# Substitutions in a minibinder against a nuclear transport factor 2 family protein

The target was a nuclear transport factor 2 family protein from Microbacteriaceae.

Target sequence: MSNETDAAEIWANQQDMYVGFETSNRARTDQYIHADCTIWDSGNWSMVIGLDGLNAIRAARPADDDQPKVLSLTAHDPVTDVWGDIAVLRHYATVVFEGDTPDELLRNTGVWQREPEGWRLIHNQEQRSWE

Starting binder sequence: MPRSSRSREERLEEAAEEIERLFERLEEQLENRARQFRKQYSEAVKLGNDKLAEKAYQFFEDKVSNLIENYAERVEKVLERV

Predicted starting complex, target first:
């Protein structure tokens, strides 16, 4: 596989994860996450350890969330480097909310690993523009 | 002062203004999706990769469907306040 093909696959995977996020479809999102993936989530100092750690955070979330509804999430301007079975994807995301909440701009760095089933995320760091 | 002191005509005008802003934002988001689709699809064609092309198309359909659904729900909420 060429590095261009690998980069395009990783970008498509990342975008499909965001569709999963927008529709609250965890199976769609999680298919691309390595079981041992580590995550530095925006607004959370502590590192999330693995899918088990991610699921623990999800289970602890309050059922009632007063957060404004997301109207759209757009991931854009990818920069990807591929070195054999490891890749780094950097990109921006813009989140549009309902009401008067301003758009949110995010920076995202993901480390991806080639698996027999396809590329999977093994580390991710997300930063809000105002952090 | 009670909130209901605004006339129905004033509430209709405020709703119309909000709906116009929603429509402008929706148009911008749809244009962004079309640009993304063109980039992803043209790259998949350049690579001769039919699976990537199909994924680009499915992504486009899913994102447009989500945008329209989300904005329609918001318009309904705005109209409920009138």
């Amino acid at each position: 596989m060429s590095n261009e093909t690998d980069a395009a696959e990783i970008w498509a995977n990342q975008q499909d994860m965001y569709v999963g996020f927008e529709t609250s479809n965890r199976a769609r999102t999680d298919q691309y996450i390595h079981a041992d993936c580590t995550i530095w989530d925006s607004g959370n100092w502590s590192m999330v350890i693995g899918l088990d750690g991610l699921n623990a955070i999800r289970a602890a979330r309050p059922a009632d969330d007063d957060q404004p509804k997301v109207l759209s999430l757009t991931a854009h301007d990818p920069v990807t480097d591929v070195w054999g079975d490891i890749a780094v994807l950097r990109h921006y995301a813009t989140v549009v909310f309902e009401g008067d909440t301003p758009d949110e701009l995010l920076r995202n760095t993901g480390v991806w690993q080639r698996e027999p089933e396809g590329w999977r995320l093994i580390h991710n760091q997300e930063q809000r523009s105002w952090e | 002062m009670p909130r209901s002191s605004r006339s129905r005509e004033e509430r209709l005008e405020e709703a119309a203004e909000e709906i116009e802003r929603l429509f402008e934002r929706l148009e911008e988001q749809l244009e962004n999706r079309a640009r993304q689709f063109r980039k992803q699809y043209s790259e998949a064609v350049k690579l001769g990769n039919d699976k990537l092309a199909e994924k680009a198309y499915q992504f486009f359909e899913d994102k447009v469907s989500n945008l329209i659904e989300n904005y329609a729900e918001r318009v309904e909420k705005v109209l409920e306040r009138v």

Every complex described here was modeled, so the structures and binding outcomes are predictions rather than measurements.

## Y71->F

The first candidate, Y71->F in the binder's second helix, ranked far lower than the starting design, which served as the template. The tyrosine had rested against target L71, and with phenylalanine the binder could not be placed reliably. Only a hydroxyl was removed, and the ring's nonpolar contact did not explain why that mattered.

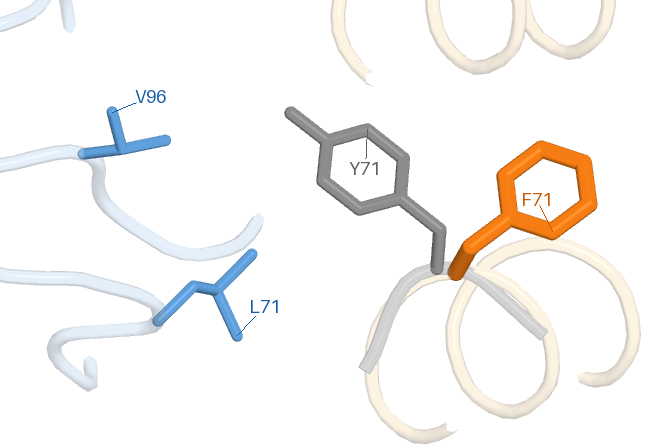
Binder Y71->F near target L71 and V96, with the old side chain in gray, the new one in orange and target residues in blue. Dashes in these pictures mark polar contacts in a single prediction; the text follows the consensus of the predictions, so the two can differ.

## Q29->N

Shortening Q29->N in the binder's first helix was expected to reduce affinity greatly. The glutamine had lain against target S72 and hydrogen bonded to both S72 and T74. No dependable complex emerged with asparagine, whose amide sits one carbon closer to the backbone and perhaps could not reach these strand residues.

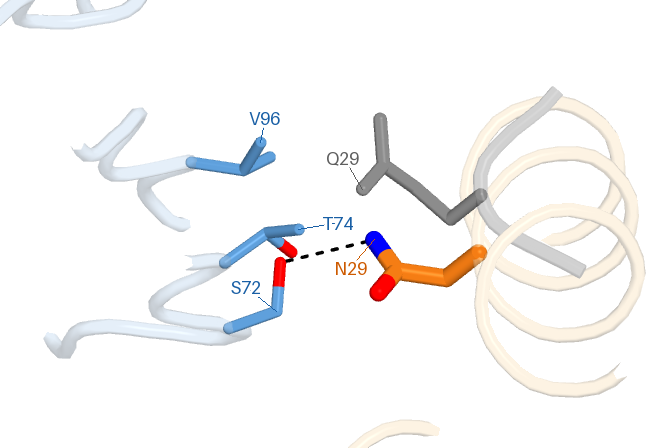
Binder Q29->N with target S72, T74 and V96.

## Q36->N

The substitution Q36->N, further along the first helix, scored far below the template. Binder Q36 had hydrogen bonded to the backbone of target A75, whereas the candidate's binding geometry was uncertain. A backbone partner has little freedom to move, so the shorter amide may have fallen short.

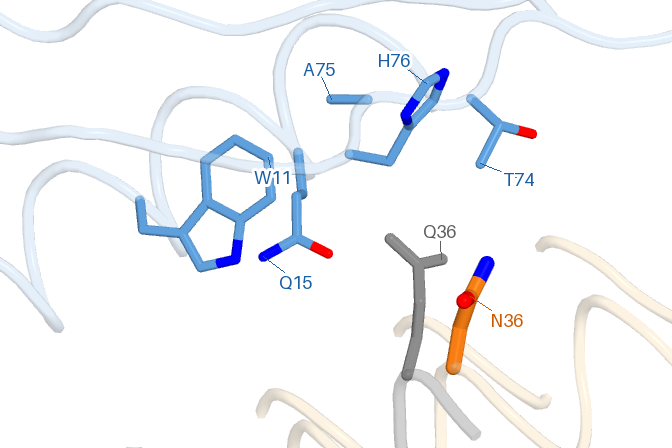
Binder Q36->N with target W11, Q15, T74, A75 and H76.

## L52->F

With L52->F in the second helix, the candidate ranked much worse. The leucine had fitted against A8 and E9 on a target helix, and the phenylalanine version found no well-defined position. Both side chains are hydrophobic, which suggested a problem with the size or shape of the ring.

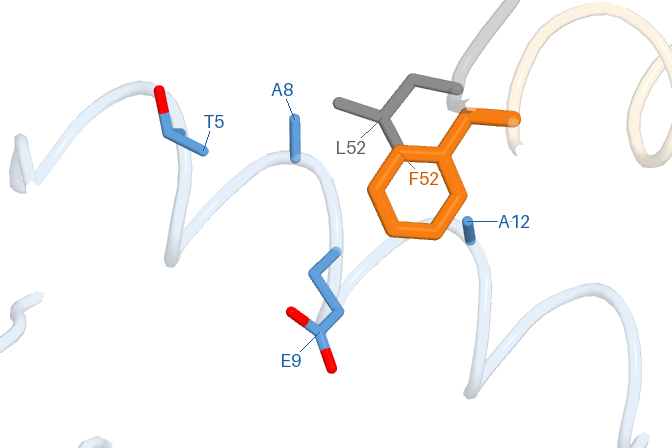
Binder L52->F with target T5, A8, E9 and A12.

## R74->M

Replacing R74->M in the second helix was expected to reduce affinity. The binder's arginine had only grazed the target loop at E98 and G99, and the methionine candidate gave no trustworthy arrangement. Even without a salt bridge, a positive charge near the acidic E98 may have been useful.

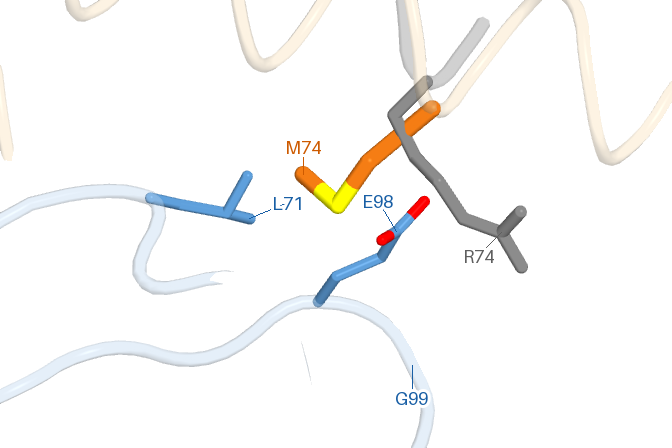
Binder R74->M with target L71, E98 and G99.

## K46->I

The candidate carrying K46->I in the first helix ranked lower than the template. Binder K46 had made no lasting contact with the target, yet isoleucine left the complex poorly defined. No lost contact accounted for this, although removing a positive charge might have been unfavorable against an acidic target.

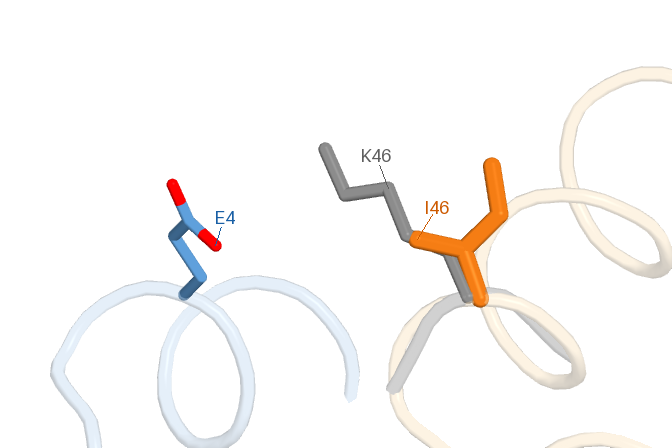
Binder K46->I with target E4.

## Q40->L

A large drop in predicted affinity followed Q40->L in the first helix. The binder's glutamine had leaned on target W11 and hydrogen bonded to target Q15. Leucine, which gave no reliable complex, offers nonpolar surface but no hydrogen bonding group, so the site seemed to need a polar side chain.

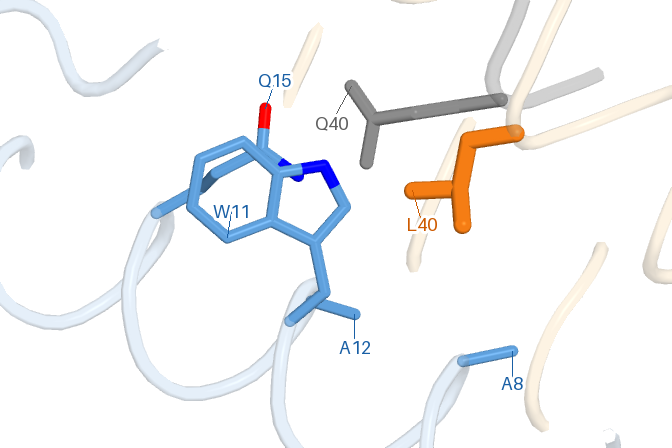
Binder Q40->L with target A8, W11, A12 and Q15.

## Q40->S

Q40->S at the same binder position also scored below the template, though less severely, and its placement was again uncertain. Serine can form hydrogen bonds, but it was probably too short to replace the glutamine's contacts with target W11 and Q15. Polarity alone appeared insufficient.

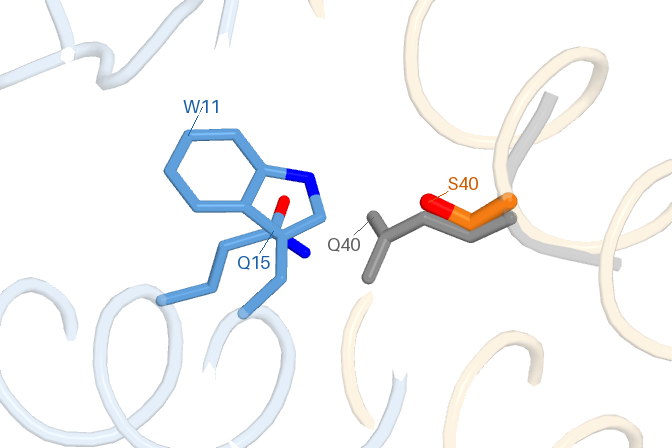
Binder Q40->S with target W11 and Q15.

## K55->F

Introducing K55->F in the second helix gave a candidate that ranked worse. The lysine had lain across target A12 and D16 while hydrogen bonding to target N13 and Y32, an example of one residue using both its hydrocarbon stem and its charged tip. Phenylalanine could not supply those bonds, a plausible reason why no convincing complex formed.

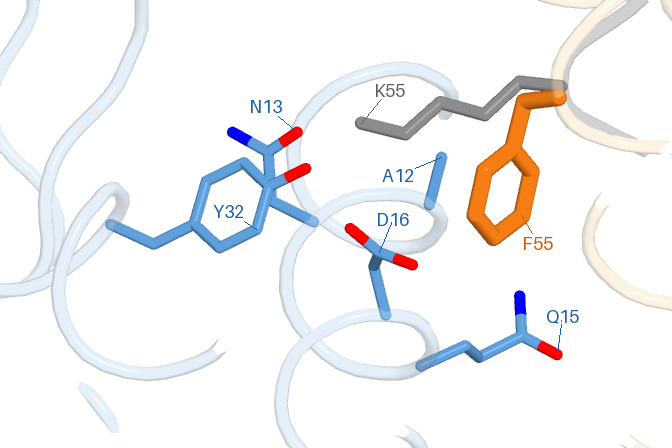
Binder K55->F with target A12, N13, Q15, D16 and Y32.

## L67->F

The second-helix substitution L67->F ranked far lower. Binder L67 had sat against target S72, and the model could not settle on a binding mode with phenylalanine. A rigid ring may have crowded the target strand or disturbed the packing between the binder's own helices.

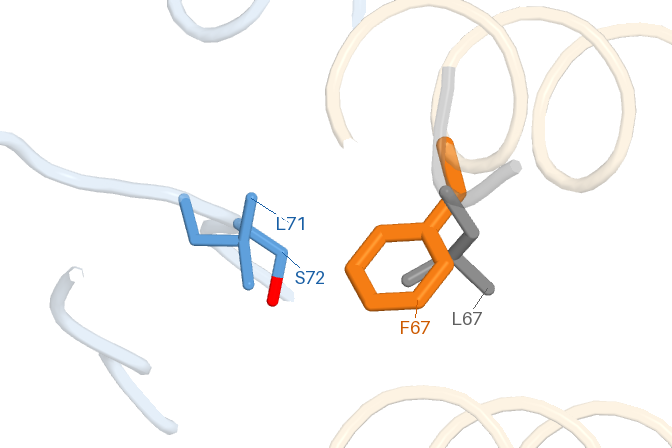
Binder L67->F with target L71 and S72.

## E73->F

E73->F, also in the second helix, was expected to reduce affinity sharply. The binder's glutamate had formed a salt bridge with target K69, and the candidate had no well-supported interface. Trading a charge pair for a hydrophobic ring in a polar setting may have caused the decline.

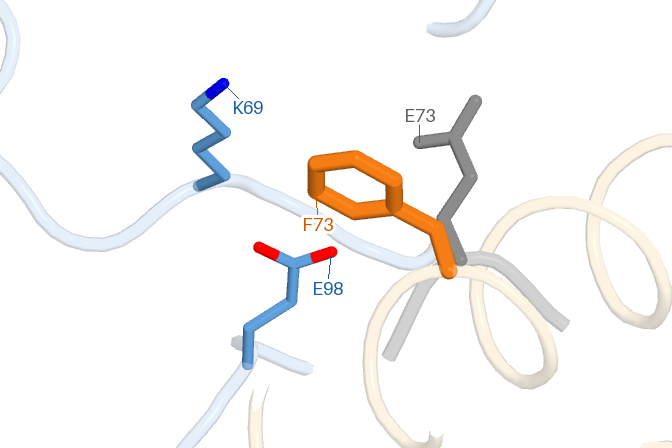
Binder E73->F with target K69 and E98.

## E43->Q

The candidate with E43->Q in the first helix ranked higher and became the new template. The binder's glutamate had only brushed target A8, and the glutamine made similarly faint contact with target E4 and A8. These contacts explained little. Because glutamine keeps the shape of glutamate without its charge, reduced repulsion from E4 was a reasonable inference.

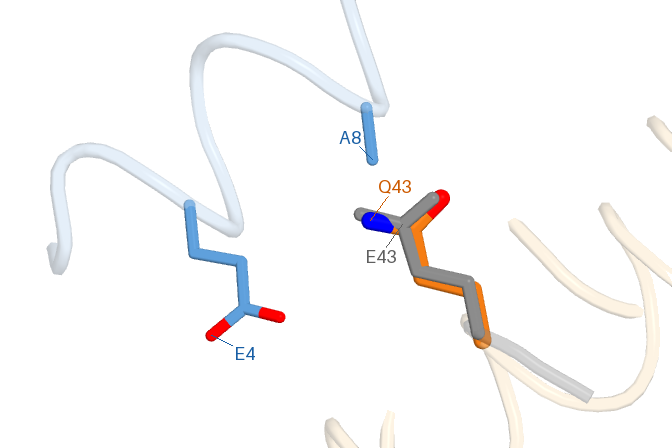
Binder E43->Q with target E4 and A8.

## Q36->N

Made on the template containing Q43, Q36->N again scored far below its parent. Binder Q36 had still been bonded to the backbone of target A75, and asparagine once more left the complex unresolved. The shorter amide was thus disfavored in both backgrounds.

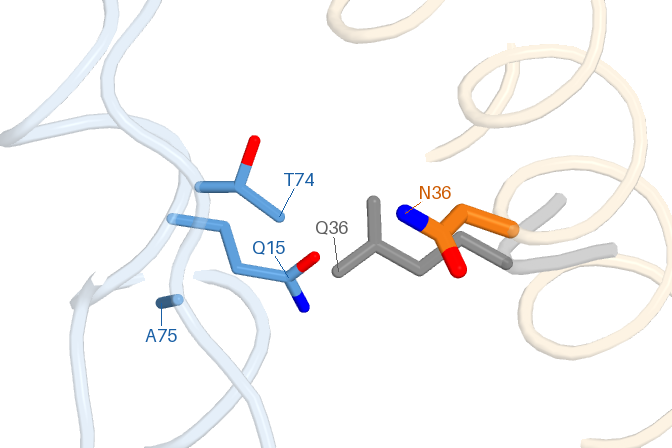
Binder Q36->N with target Q15, T74 and A75.

## Q40->D

Q40->D was expected to enhance affinity, and it joined Q43 in the template. By this stage binder Q40 was only skimming target W11 and Q15, whereas aspartate hydrogen bonded to both. A carboxylate can accept bonds from an indole NH and a side-chain amide, which probably suited it to this pair better than leucine or serine.

Elsewhere, binder K63 gained hydrogen bonds to target S72 and T74, while binder E18 came near the like-charged target D100. Binder R33 lost its bonds to target T74 and the L73 backbone, and binder Q36 lost its bond to the A75 backbone. That last bond was therefore dispensable here, so its loss may not fully explain the Q36->N results.

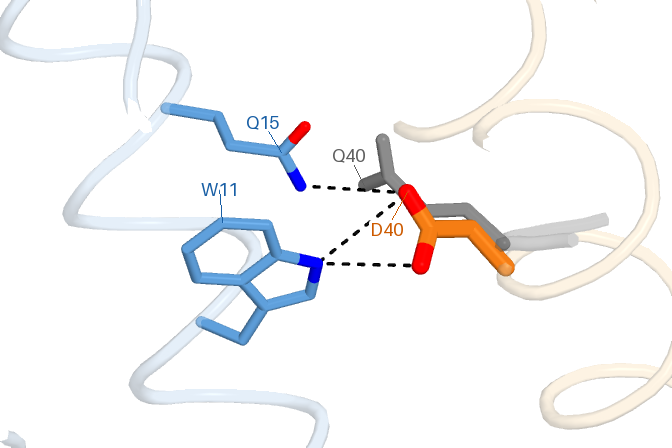
Binder Q40->D with target W11 and Q15.

## N49->Q

Lengthening N49->Q in the loop between the binder's helices produced a lower-ranking candidate. Glutamine pressed against target T5, which asparagine had scarcely reached, and binder R33 and K55 gained packing with target T74 and D16, respectively. However, binder K63 lost its contact with target V19 and its hydrogen bond to target S72. Those losses, or a less favorable loop conformation, may have outweighed the added contact.

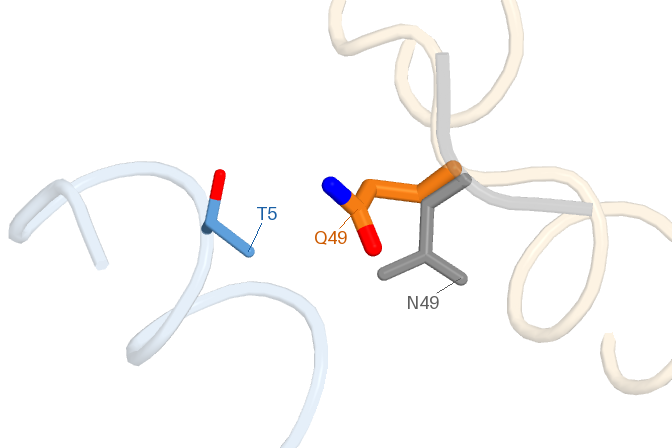
Binder N49->Q with target T5.

## K46->Y

With K46->Y in the first helix, the candidate ranked far worse than the template. Lysine and tyrosine both made only glancing contact with target E4, and binder R33 gained packing with target T74, so the contacts did not explain the drop. Tyrosine and the earlier isoleucine both removed a positive charge, consistent with a longer-range electrostatic role for the lysine.

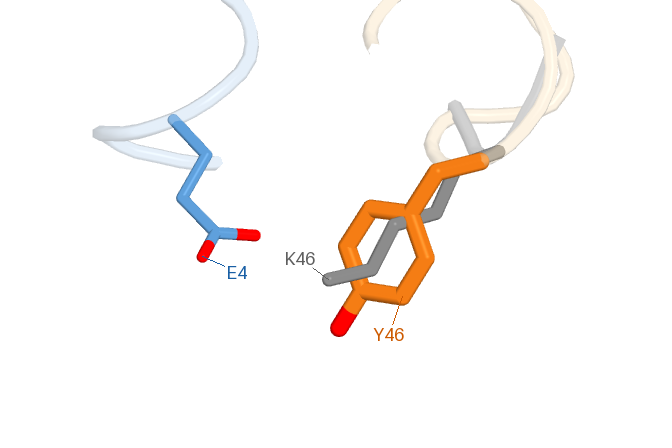
Binder K46->Y with target E4.

## D40->E

Extending D40->E in the first helix was expected to reduce affinity substantially. The binder's aspartate had hydrogen bonded to target W11 and Q15, but glutamate yielded no credible complex. The charge was unchanged, so the site apparently needed the carboxylate at a particular distance from the backbone.

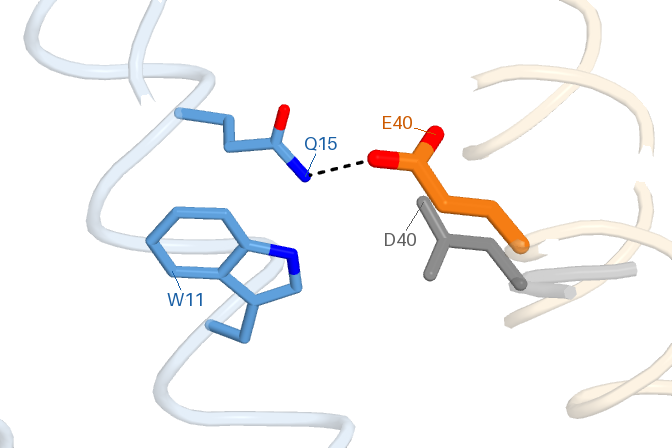
Binder D40->E with target W11 and Q15.

## F59->I

The substitution F59->I in the second helix scored above the template and was carried forward with Q43 and D40. Phenylalanine had covered target Q15 and V19, while isoleucine nestled against target A12, Q15 and D16. The smaller, branched side chain may have fitted this helical face more closely.

Binder R25 also gained a hydrogen bond to the backbone of target F97, binder Q29 met target V96, and binder R33 settled against target T74. The like-charge approach of binder E18 to target D100 disappeared, as did the hydrogen bonds from binder K63 to target S72 and from binder N66 to target E22. The benefit may therefore have been spread across the interface.

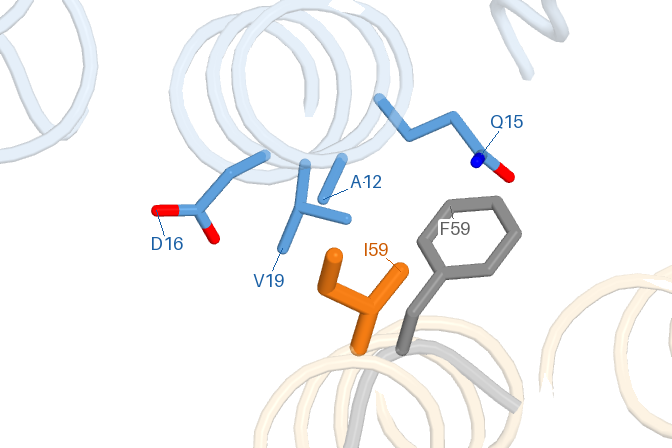
Binder F59->I with target A12, Q15, D16 and V19.

## L52->H

L52->H in the second helix ranked far lower than the template. Histidine kept the leucine's contacts with target A8 and E9 and added target T5, while binder R33 gained a salt bridge and binder N66 a hydrogen bond, both with target E22. Binder Q29 lost its contact with target V96, and binder K63 its bond to target T74. Together with the phenylalanine result, this suggested that a flat ring suited the site less well than leucine, whether polar or not.

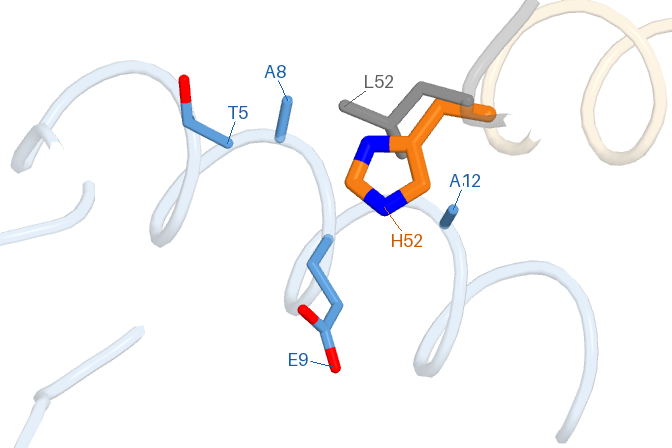
Binder L52->H with target T5, A8, E9 and A12.

## The final design

The best design combined E43->Q, Q40->D and F59->I. It ranked far higher than the starting design, and its interface was predicted with confidence.

Final binder sequence: MPRSSRSREERLEEAAEEIERLFERLEEQLENRARQFRKDYSQAVKLGNDKLAEKAYQIFEDKVSNLIENYAERVEKVLERV

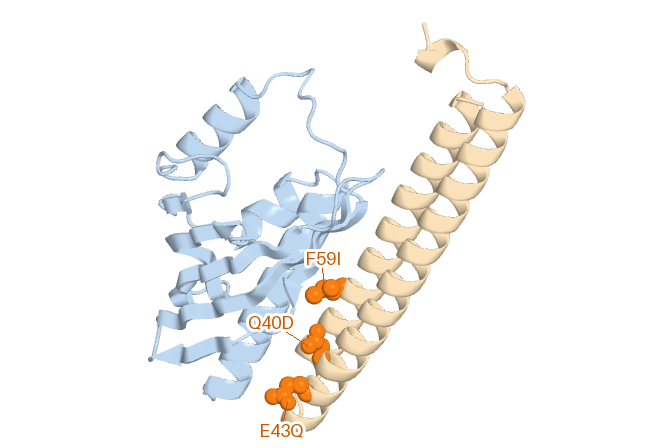
The whole final complex, with the target in pale blue, the binder in pale orange and the side chains that differ from the start as orange spheres.

## What the predictions favor for this target

Along the target's helices, the predictions favored compact side chains with well-placed polar groups. Binder D40 bonded to target W11 and Q15, and the aliphatic binder residues L52 and I59 covered target A8, E9, A12, Q15 and D16. Binder K55 bridged target N13 and Y32. Near target E4, neutral glutamine was preferred to glutamate at binder position 43, and lysine to either uncharged replacement at 46.

Along the target's strands, the models favored keeping binder Q29 against target S72 and V96, and binder Y71 against target L71. Other contacts in the final model were never tested by substitution: binder R25 with target F97 and D103, R33 with T74, L47 with E4, D62 with R28, K63 with E22, L73 and T74, N66 with T23, and N70 with L71. Binder R74, beside target E98, was preferred to methionine.

The predictions argued against introducing aromatic rings at binder positions 46, 52, 55, 67 and 73, shortening the glutamines at 29 and 36, removing the hydroxyl at 71, lengthening N49, or placing leucine, serine or glutamate at 40. Overall, they favored suitable length, shape and charge over added bulk or additional contacts.